Side-chain substitutions in a minibinder against a putative 4-hydroxybenzoyl-CoA thioesterase

The target was a putative bacterial 4-hydroxybenzoyl-CoA thioesterase.

Target sequence: MMLSNTLKRRVEWGDCDPAGIVFNPQFFRWFDHGTSMLYEAAGWPKQEMLAKFGAAGCPLVDTRATFKAPCSYGDDIEITTEVAEVKDRSFDIRHTLTKNGKVCVEGVETRVWTVKDPERGLKSAPIPEELVRRFRAE

Starting binder sequence: DELLEFYYKIAMVYLEILREYLPGDPEVQQILDRLYERAKRIYEEGGEDAVDEMLEVYNDLMEIYYQKLGNDPEIHEKARERFERAKAQ

Folding the sequences together gives this model.
């Protein structure tokens, strides 16, 4: 069972175009917030996590989303963000946005654990074992 | 198909709004004419991909709206009223 976090929101006019449909870039902002909450569920806000483990960052190297149904003004939605896979130097995060139990949007992102490198500036590094255990909810 | 008709109607209202508020921009009007013709073909032909294709038209129109008119609160209010009237019919 992998670490996860669920956010609940009401779709507001500020999330929507004039037709009352969620403006597509808004989904990625919600997903970014979900990822931040996932790090907090692991034990630390992102900047504290990076400082604790001596990391330079965990940059996004790939992202995609599938839009299956519209989300409209006034909808009550849930966004579940979860660790999908943990590899030696990278990890995948999955987002699932549901309305009334029905999936409307799916997102996947891949991040790489990095440290500073005297020659290259940044390089990939193994994910610390304590963080791997937290991502795996161990 | 209900979802195809839904997006087609929304696309037509966006076209109406953009034509009304950007009448003096010939590059935009040319783009709107192409999008209008594409939306009509998709709606009339239908098919397995029609909903996804209409969604592309809707997204293009929404992006133009955001880029050209998105910073004007009075236009946003009038656009919402236009969509509400269209939904009531």
């Amino acid at each position: 069972m992998m670490l996860s976090n669920t956010l609940k929101r009401r779709v507001e006019w500020g999330d929507c175009d004039p037709a009352g449909i969620v403006f597509n870039p808004q989904f990625f902002r919600w997903f970014d917030h979900g990822t931040s909450m996932l790090y907090e569920a692991a034990g630390w806000p992102k900047q504290e996590m990076l400082a604790k483990f001596g990391a330079a960052g965990c940059p996004l190297v790939d992202t995609r989303a599938t839009f299956k149904a519209p989300c409209s003004y006034g909808d009550d939605i849930e966004i579940t963000t979860e660790v999908a896979e943990v590899k030696d130097r990278s990890f995948d995060i999955r987002h699932t946005l549901t309305k009334n139990g029905k999936v409307c949007v799916e997102g996947v992102e891949t991040r790489v654990w990095t440290v500073k490198d005297p020659e290259r500036g940044l390089k990939s590094a193994p994910i610390p074992e304590e963080l791997v255990r937290r991502f795996r909810a161990e | 198909d209900e979802l195809l008709e839904f997006y087609y109607k929304i696309a037509m209202v966006y076209l109406e709004i953009l034509r009304e508020y950007l009448p003096g921009d010939p590059e935009v009007q040319q783009i709107l004419d192409r999008l209008y013709e594409r939306a009509k073909r998709i709606y009339e032909e239908g098919g397995e991909d029609a909903v996804d294709e209409m969604l592309e038209v809707y997204n293009d129109l929404m992006e133009i709206y955001y880029q050209k008119l998105g910073n004007d609160p009075e236009i946003h209010e009038k656009a919402r009223e236009r969509f509400e009237r269209a939904k009531a019919q």

All structures and effects on binding were computed, and none was tested by experiment.

The first variant carried Ala79Arg in helix 4 of the binder and was predicted to bind worse than the starting design. Neither could be placed reliably on the target, so no contact explained the difference, and the starting design remained the current lead.

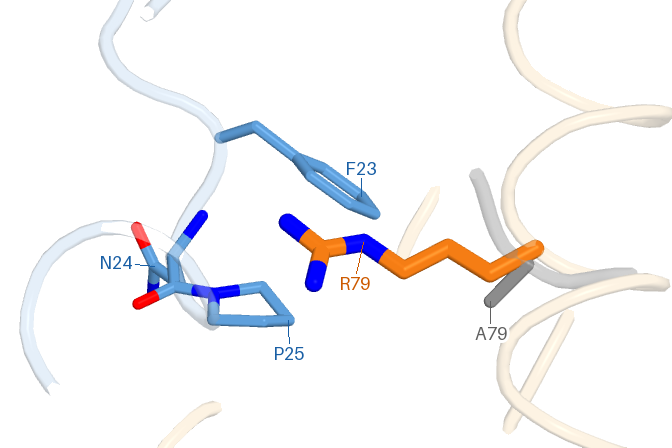
Ala79Arg near target Phe23, Asn24 and Pro25, with the earlier binder superposed on the new pose (old side chain gray, new orange, target residues blue). Dashes in these pictures mark polar contacts in a single prediction; the description keeps to bonds found in a majority of the models.

The complex bearing Tyr14Pro, in binder helix 1, was expected to be looser than that of the current lead. The binding mode was still unresolved, although proline, which lacks a backbone amide hydrogen, may have disrupted the helix.

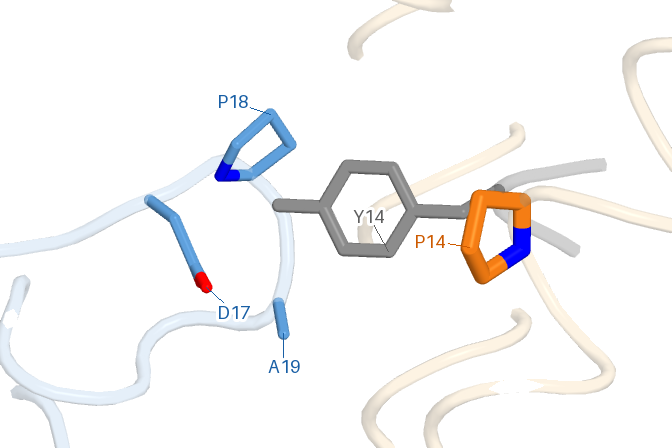
Tyr14Pro beside target Asp17, Pro18 and Ala19.

With Tyr14Arg in helix 1, Tyr58Phe in helix 3, and Arg80Leu and Phe83Glu in helix 4, the modelled complex was less stable. Again no dependable arrangement emerged to suggest a cause, and the set was discarded.

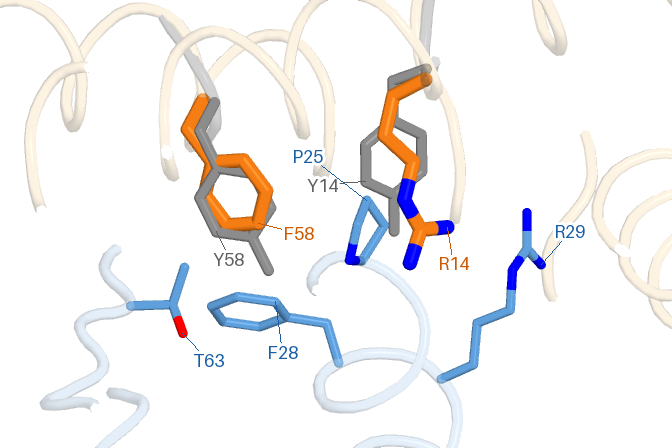
Tyr14Arg and Tyr58Phe with target Pro25, Phe28, Arg29 and Thr63, the earlier binder superposed on the new pose.

Given Asp52Met and Met62Ala in helix 3, the binder was predicted to bind better, and it now adopted a well-defined position. Met52 lay against target Phe67, while Ala62 grazed target Asp17. Methionine plausibly suited an aromatic surface better than a carboxylate, and alanine may have let the helix approach the target loop. Neither substitution was tested alone, and both entered the current lead.

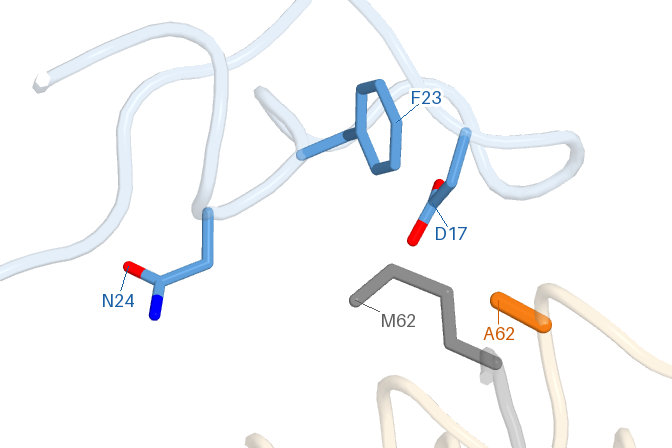
Met62Ala with target Asp17, Phe23 and Asn24.

The complex bearing Leu3Arg and Phe6Val in helix 1 was computed to be far looser. Binder Leu3 had rested along the target from Phe67 to Pro70, and binder Phe6 against target Ile21 and Pro70, whereas the variant had no reliable placement. A charge and a smaller side chain probably made a poor cover for this largely nonpolar patch.

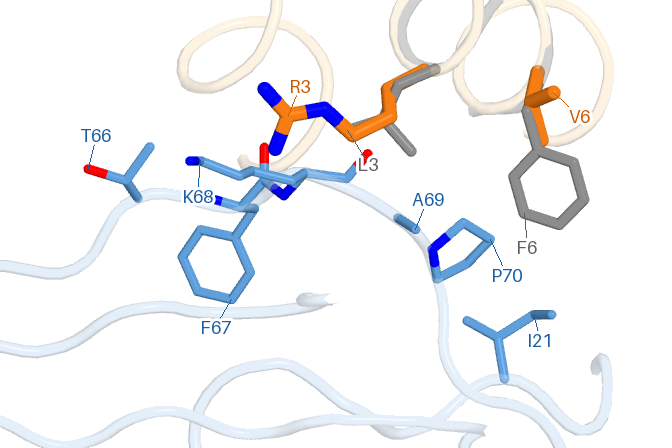
Leu3Arg and Phe6Val superposed on the earlier pose, with target Ile21 and Thr66 to Pro70.

Once the binder acquired Tyr66Gln in helix 3, the predicted complex was more stable, and this variant became the current lead. The tyrosine had made no consistent contact, while the glutamine lightly touched target Pro18. The slimmer, more flexible side chain may have fitted better there, but so faint a contact explained little.

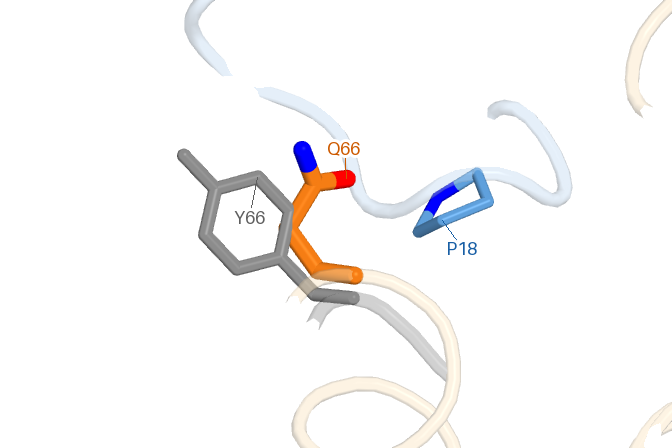
Tyr66Gln beside target Pro18.

A variant combining Ile10Leu, Ala62Ile, Tyr65Ile and Arg80Phe was expected to bind far worse, and its position became uncertain. In the current lead, Ile10 had brushed target Ala19 and Ile21, Ala62 had sat against target Asp17, and Tyr65 had covered target Pro18; Arg80 had no lasting contact. Crowding by a branched isoleucine at position 62 was one possible cause, though it was not isolated.

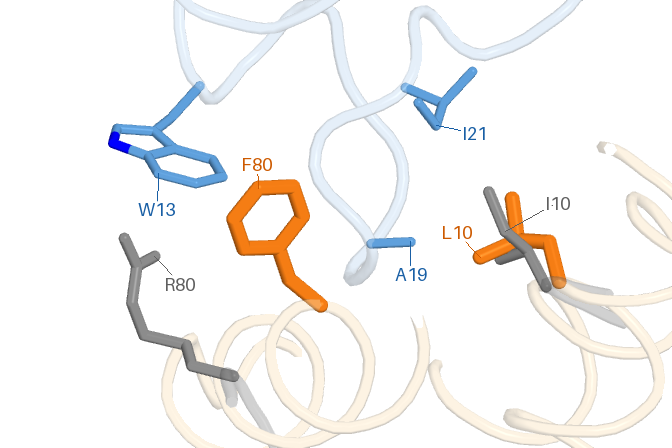
Arg80Phe and Ile10Leu superposed on the earlier pose, with target Trp13, Ala19 and Ile21.

The complex carrying Ile10Asn and Tyr14His in helix 1 was predicted to be looser. Binder Tyr14 had hydrogen-bonded to target Asp17 and the Ala19 backbone while lying against Pro18 and Ala19. The variant could not be positioned with confidence. Histidine may have been too short to reproduce those bonds, and asparagine too polar to replace Ile10 beside target Ala19 and Ile21.

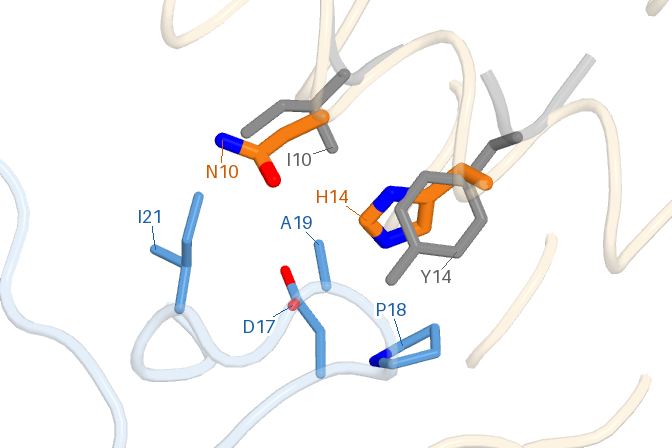
Tyr14His and Ile10Asn with target Asp17, Pro18, Ala19 and Ile21.

With Asn59Asp in helix 3, the modelled complex was about as stable as before, and the current lead was unchanged. The asparagine had skimmed target Phe23 and Asn24, and the aspartate hydrogen-bonded to Asn24. The cost of removing water from a carboxylate may have offset the new bond.

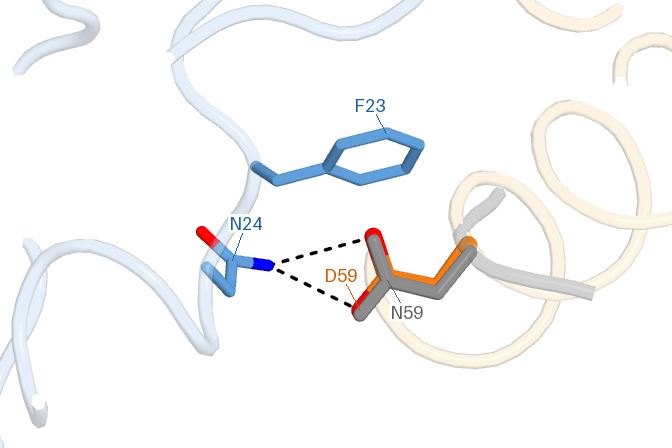
Asn59Asp beside target Phe23 and Asn24.

Given Tyr65Asp in helix 3 and Lys87Ser in helix 4, the binder was predicted to bind far worse and lost its defined placement. Tyr65 had covered target Pro18, while Lys87 had reached across target Ile21 and hydrogen-bonded to the Ala19 backbone. Both replacements were short and polar, and probably supplied neither the reach nor the nonpolar surface of the originals.

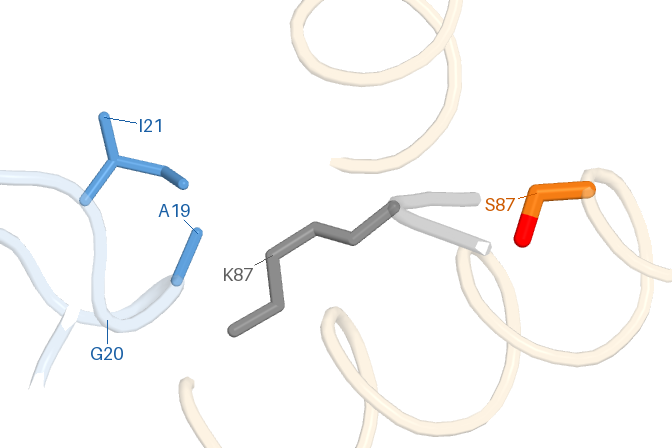
Lys87Ser superposed on the earlier pose, with target Ala19, Gly20 and Ile21.

The complex bearing Leu55Val, Ala62Ile, Phe83Asn and Glu84Asp, in helices 3 and 4, was expected to be far looser, and its geometry was unresolved. Leu55 had met target Phe67 and Ala62 target Asp17, while Phe83 and, marginally, Glu84 had touched target Ala19. Reduced nonpolar packing may have contributed. Both variants containing Ala62Ile had now fared very poorly, which cast suspicion on it without proving it responsible.

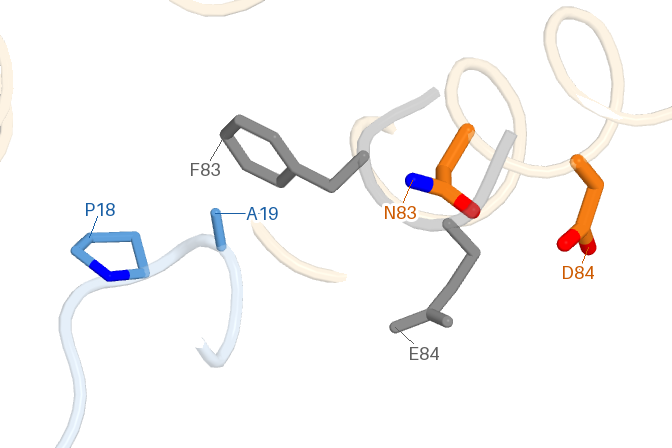
Phe83Asn and Glu84Asp superposed on the earlier pose, with target Pro18 and Ala19.

When the binder acquired Leu55Met, Tyr58Lys and Asn59Asp in helix 3 and Asn71His in a loop, the computed complex was far more stable, and all four entered the current lead. Lys58 formed a salt bridge with target Asp17, replacing the tyrosine's hydrogen bond and packing. Met55 kept the contact with target Phe67 and extended to Asn24. Asp59 lay against target Phe23 and bonded to the Asn24 backbone, where asparagine had only grazed both, and Gln66 settled onto target Pro18. Position 71 had no regular partner before or after. Since Asn59Asp alone had been neutral, the salt bridge and the longer methionine were plausible contributors, perhaps acting together with it.

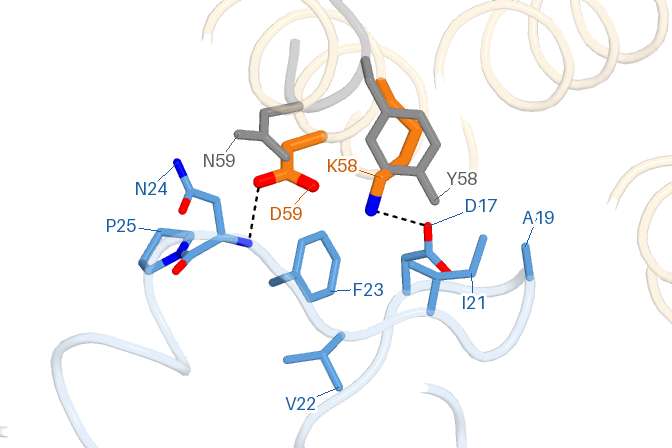
Tyr58Lys and Asn59Asp with target residues including Asp17, Phe23 and Asn24.

A variant with Leu3Phe, Tyr7Lys, Glu63Met and Phe83Leu was predicted to bind far worse and yielded no trustworthy arrangement. Leu3 had fitted along target Phe67 to Pro70, and Phe83 against target Ala19. Tyr7 had made only glancing contact with target Ile21 and Pro70, as had Glu63 with target Phe23. Shape may have mattered at positions 3 and 83, which stayed hydrophobic, although the new charge at position 7 could also have been responsible.

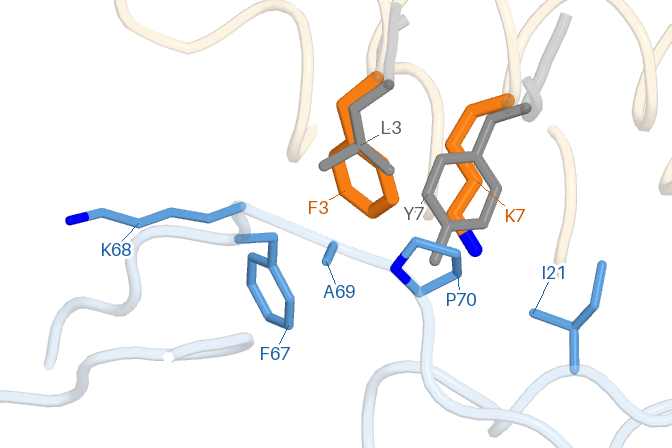
Leu3Phe and Tyr7Lys with target Ile21 and Phe67 to Pro70.

The complex carrying Asp59Leu alone was modelled as far looser. Leucine still met target Phe23 and also reached Pro25, but it could not hydrogen-bond to the Asn24 backbone. Binder Ala62 also lost its packing against target Asp17 and Phe23, and Gln66 against target Pro18. A compact polar residue at position 59, whether aspartate or asparagine, thus appeared to let helix 3 seat more closely.

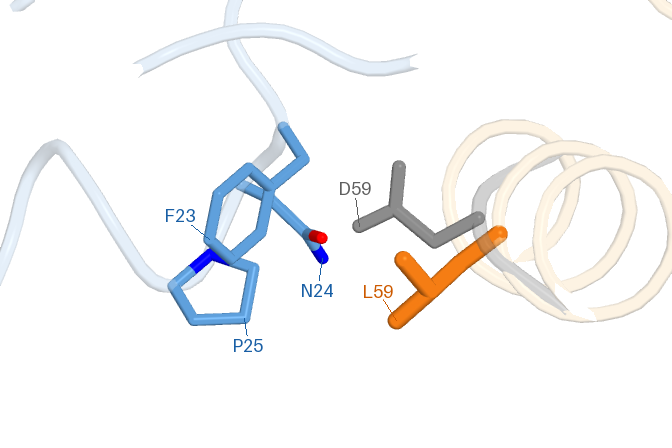
Asp59Leu with target Phe23, Asn24 and Pro25.

With Ile31Arg in helix 2 and Glu63Leu in helix 3, the predicted stability of the complex was essentially unchanged, and the pair was not retained. Leu63 rested on target Phe23, which glutamate had only skimmed, and neither residue at position 31 engaged the target. Either the added packing was worth little or the arginine cancelled it.

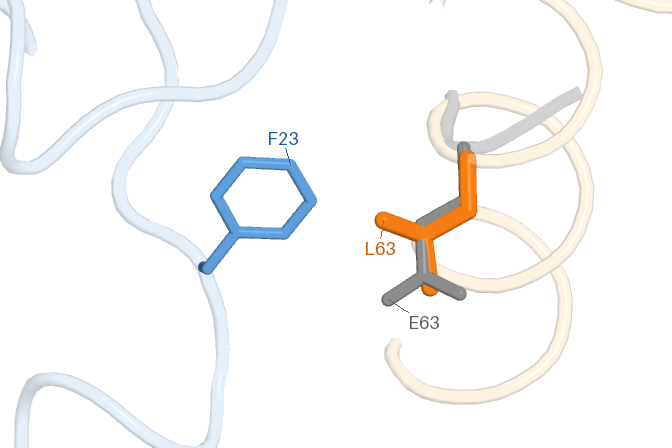
Glu63Leu beside target Phe23.

Given His76Thr in helix 4, the binder was expected to bind about as well as the current lead, which was kept. Histidine had leaned on target Pro18, whereas threonine made no persistent contact. That interaction seemed dispensable, perhaps because binder Tyr14, Tyr65 and Gln66 also surrounded the proline.

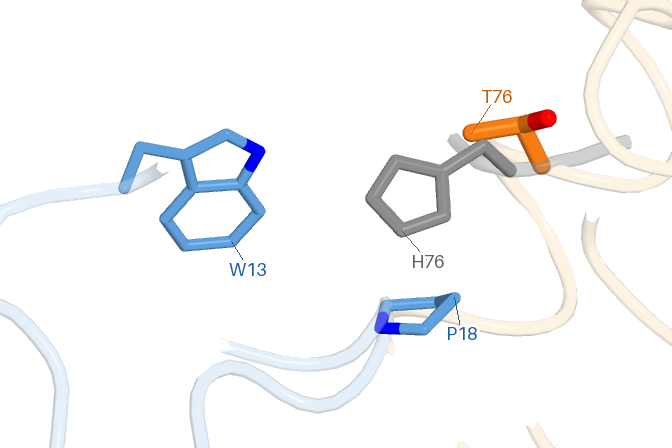
His76Thr with target Trp13 and Pro18.

The complex bearing Tyr8Phe, Lys40Gln, Leu61Phe and Glu63Leu, across helices 1 to 3, was predicted to be tighter, and this variant became the current lead. Leu63 again made fuller contact with target Phe23, and binder Met55 newly reached target Phe27. Positions 8, 40 and 61 had no consistent target contact in either design. Because Glu63Leu had brought no gain alongside Ile31Arg, these three may have helped indirectly, perhaps by adjusting how the helices packed together.

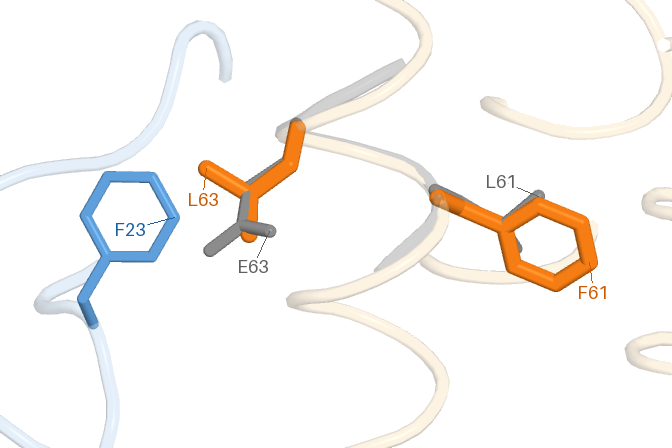
Glu63Leu and Leu61Phe with target Phe23.

After Glu56Asn in helix 3, the modelled complex was about as stable as before, and the substitution was not kept. A marginal contact with target Asn24 became a hydrogen bond, which may simply have replaced comparable bonds to water.

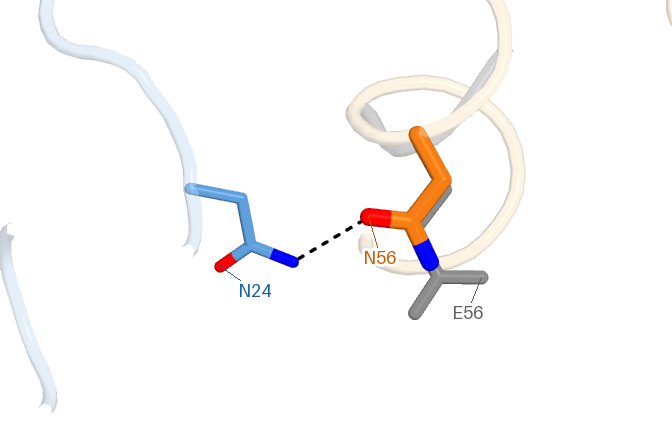
Glu56Asn beside target Asn24.

With Phe6Tyr, Lys58Arg, Asp59Gly and Tyr65Met, the binder was predicted to bind far worse. Tyr6 retained the contacts with target Ile21 and Pro70, and Met65 that with target Pro18, which binder Phe83 now also met. Arg58 preserved the salt bridge to target Asp17, lay against Ile21, and hydrogen-bonded to Asn24 and the Val22 backbone. Gly59 removed a negative charge from near target Asp17, but gave up the Asn24 backbone bond and scarcely reached Phe23, while binder Met55 parted from target Phe27. These mixed changes did not readily explain so large a decline, although glycine may also have weakened helix 3.

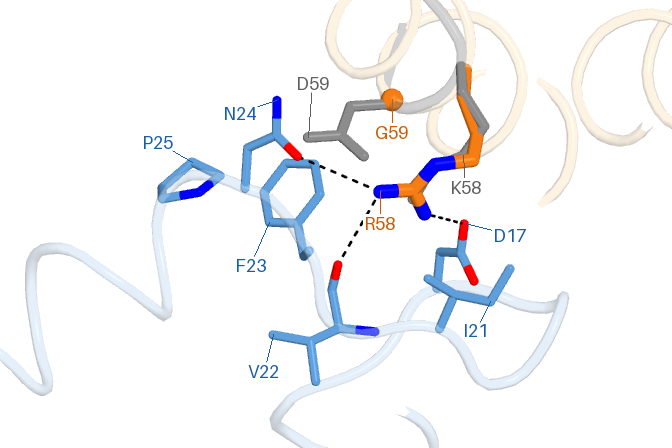
Lys58Arg and Asp59Gly with target Asp17 and Ile21 to Pro25.

The best design overall therefore carried Tyr8Phe, Lys40Gln, Asp52Met, Leu55Met, Tyr58Lys, Asn59Asp, Leu61Phe, Met62Ala, Glu63Leu, Tyr66Gln and Asn71His. It had a confidently modelled interface and was predicted to bind far better than the starting design.

Final binder sequence: DELLEFYFKIAMVYLEILREYLPGDPEVQQILDRLYERAQRIYEEGGEDAVMEMMEVKDDFALIYQQKLGHDPEIHEKARERFERAKAQ

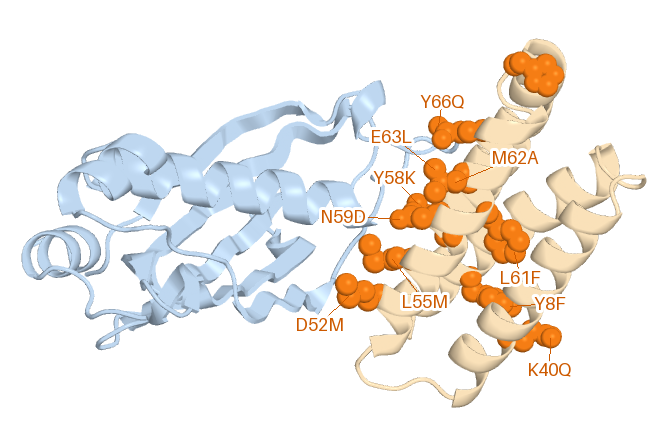
The final complex, with the target pale blue, the binder pale orange, and side chains that differ from the start as orange spheres.

The predictions favored a binder that enclosed the target segment from Asp17 to Asn24 and covered the nonpolar surface nearby. In helix 1, Leu3 lay along target Phe67 to Pro70, and Phe6 and Ile10 covered target Ile21. In helix 3, flexible methionines at 52 and 55 met target Phe27, Phe28 and Phe67 between them, a small alanine at 62 sat close to the loop, and Leu63 rested on target Phe23. Binder Tyr65, Gln66 and Phe83 completed the packing around target Pro18 and Ala19. The preferred polar groups were a tyrosine at 14 and a lysine at 58 for target Asp17, a compact hydrogen-bonding residue at 59 for target Asn24, and a long donor at 87 for the target's Ala19 backbone.

The predictions disfavored leucine at 59 most directly. Less certainly, because the substitutions came in groups, they argued against charge or an aromatic ring at 3, glycine at 59, bulk at 62, and shorter side chains at 6, 14, 65, 83 and 87. An extra hydrogen bond alone brought no predicted gain, and the favored designs were those that added contacts while keeping helix 3 closely seated.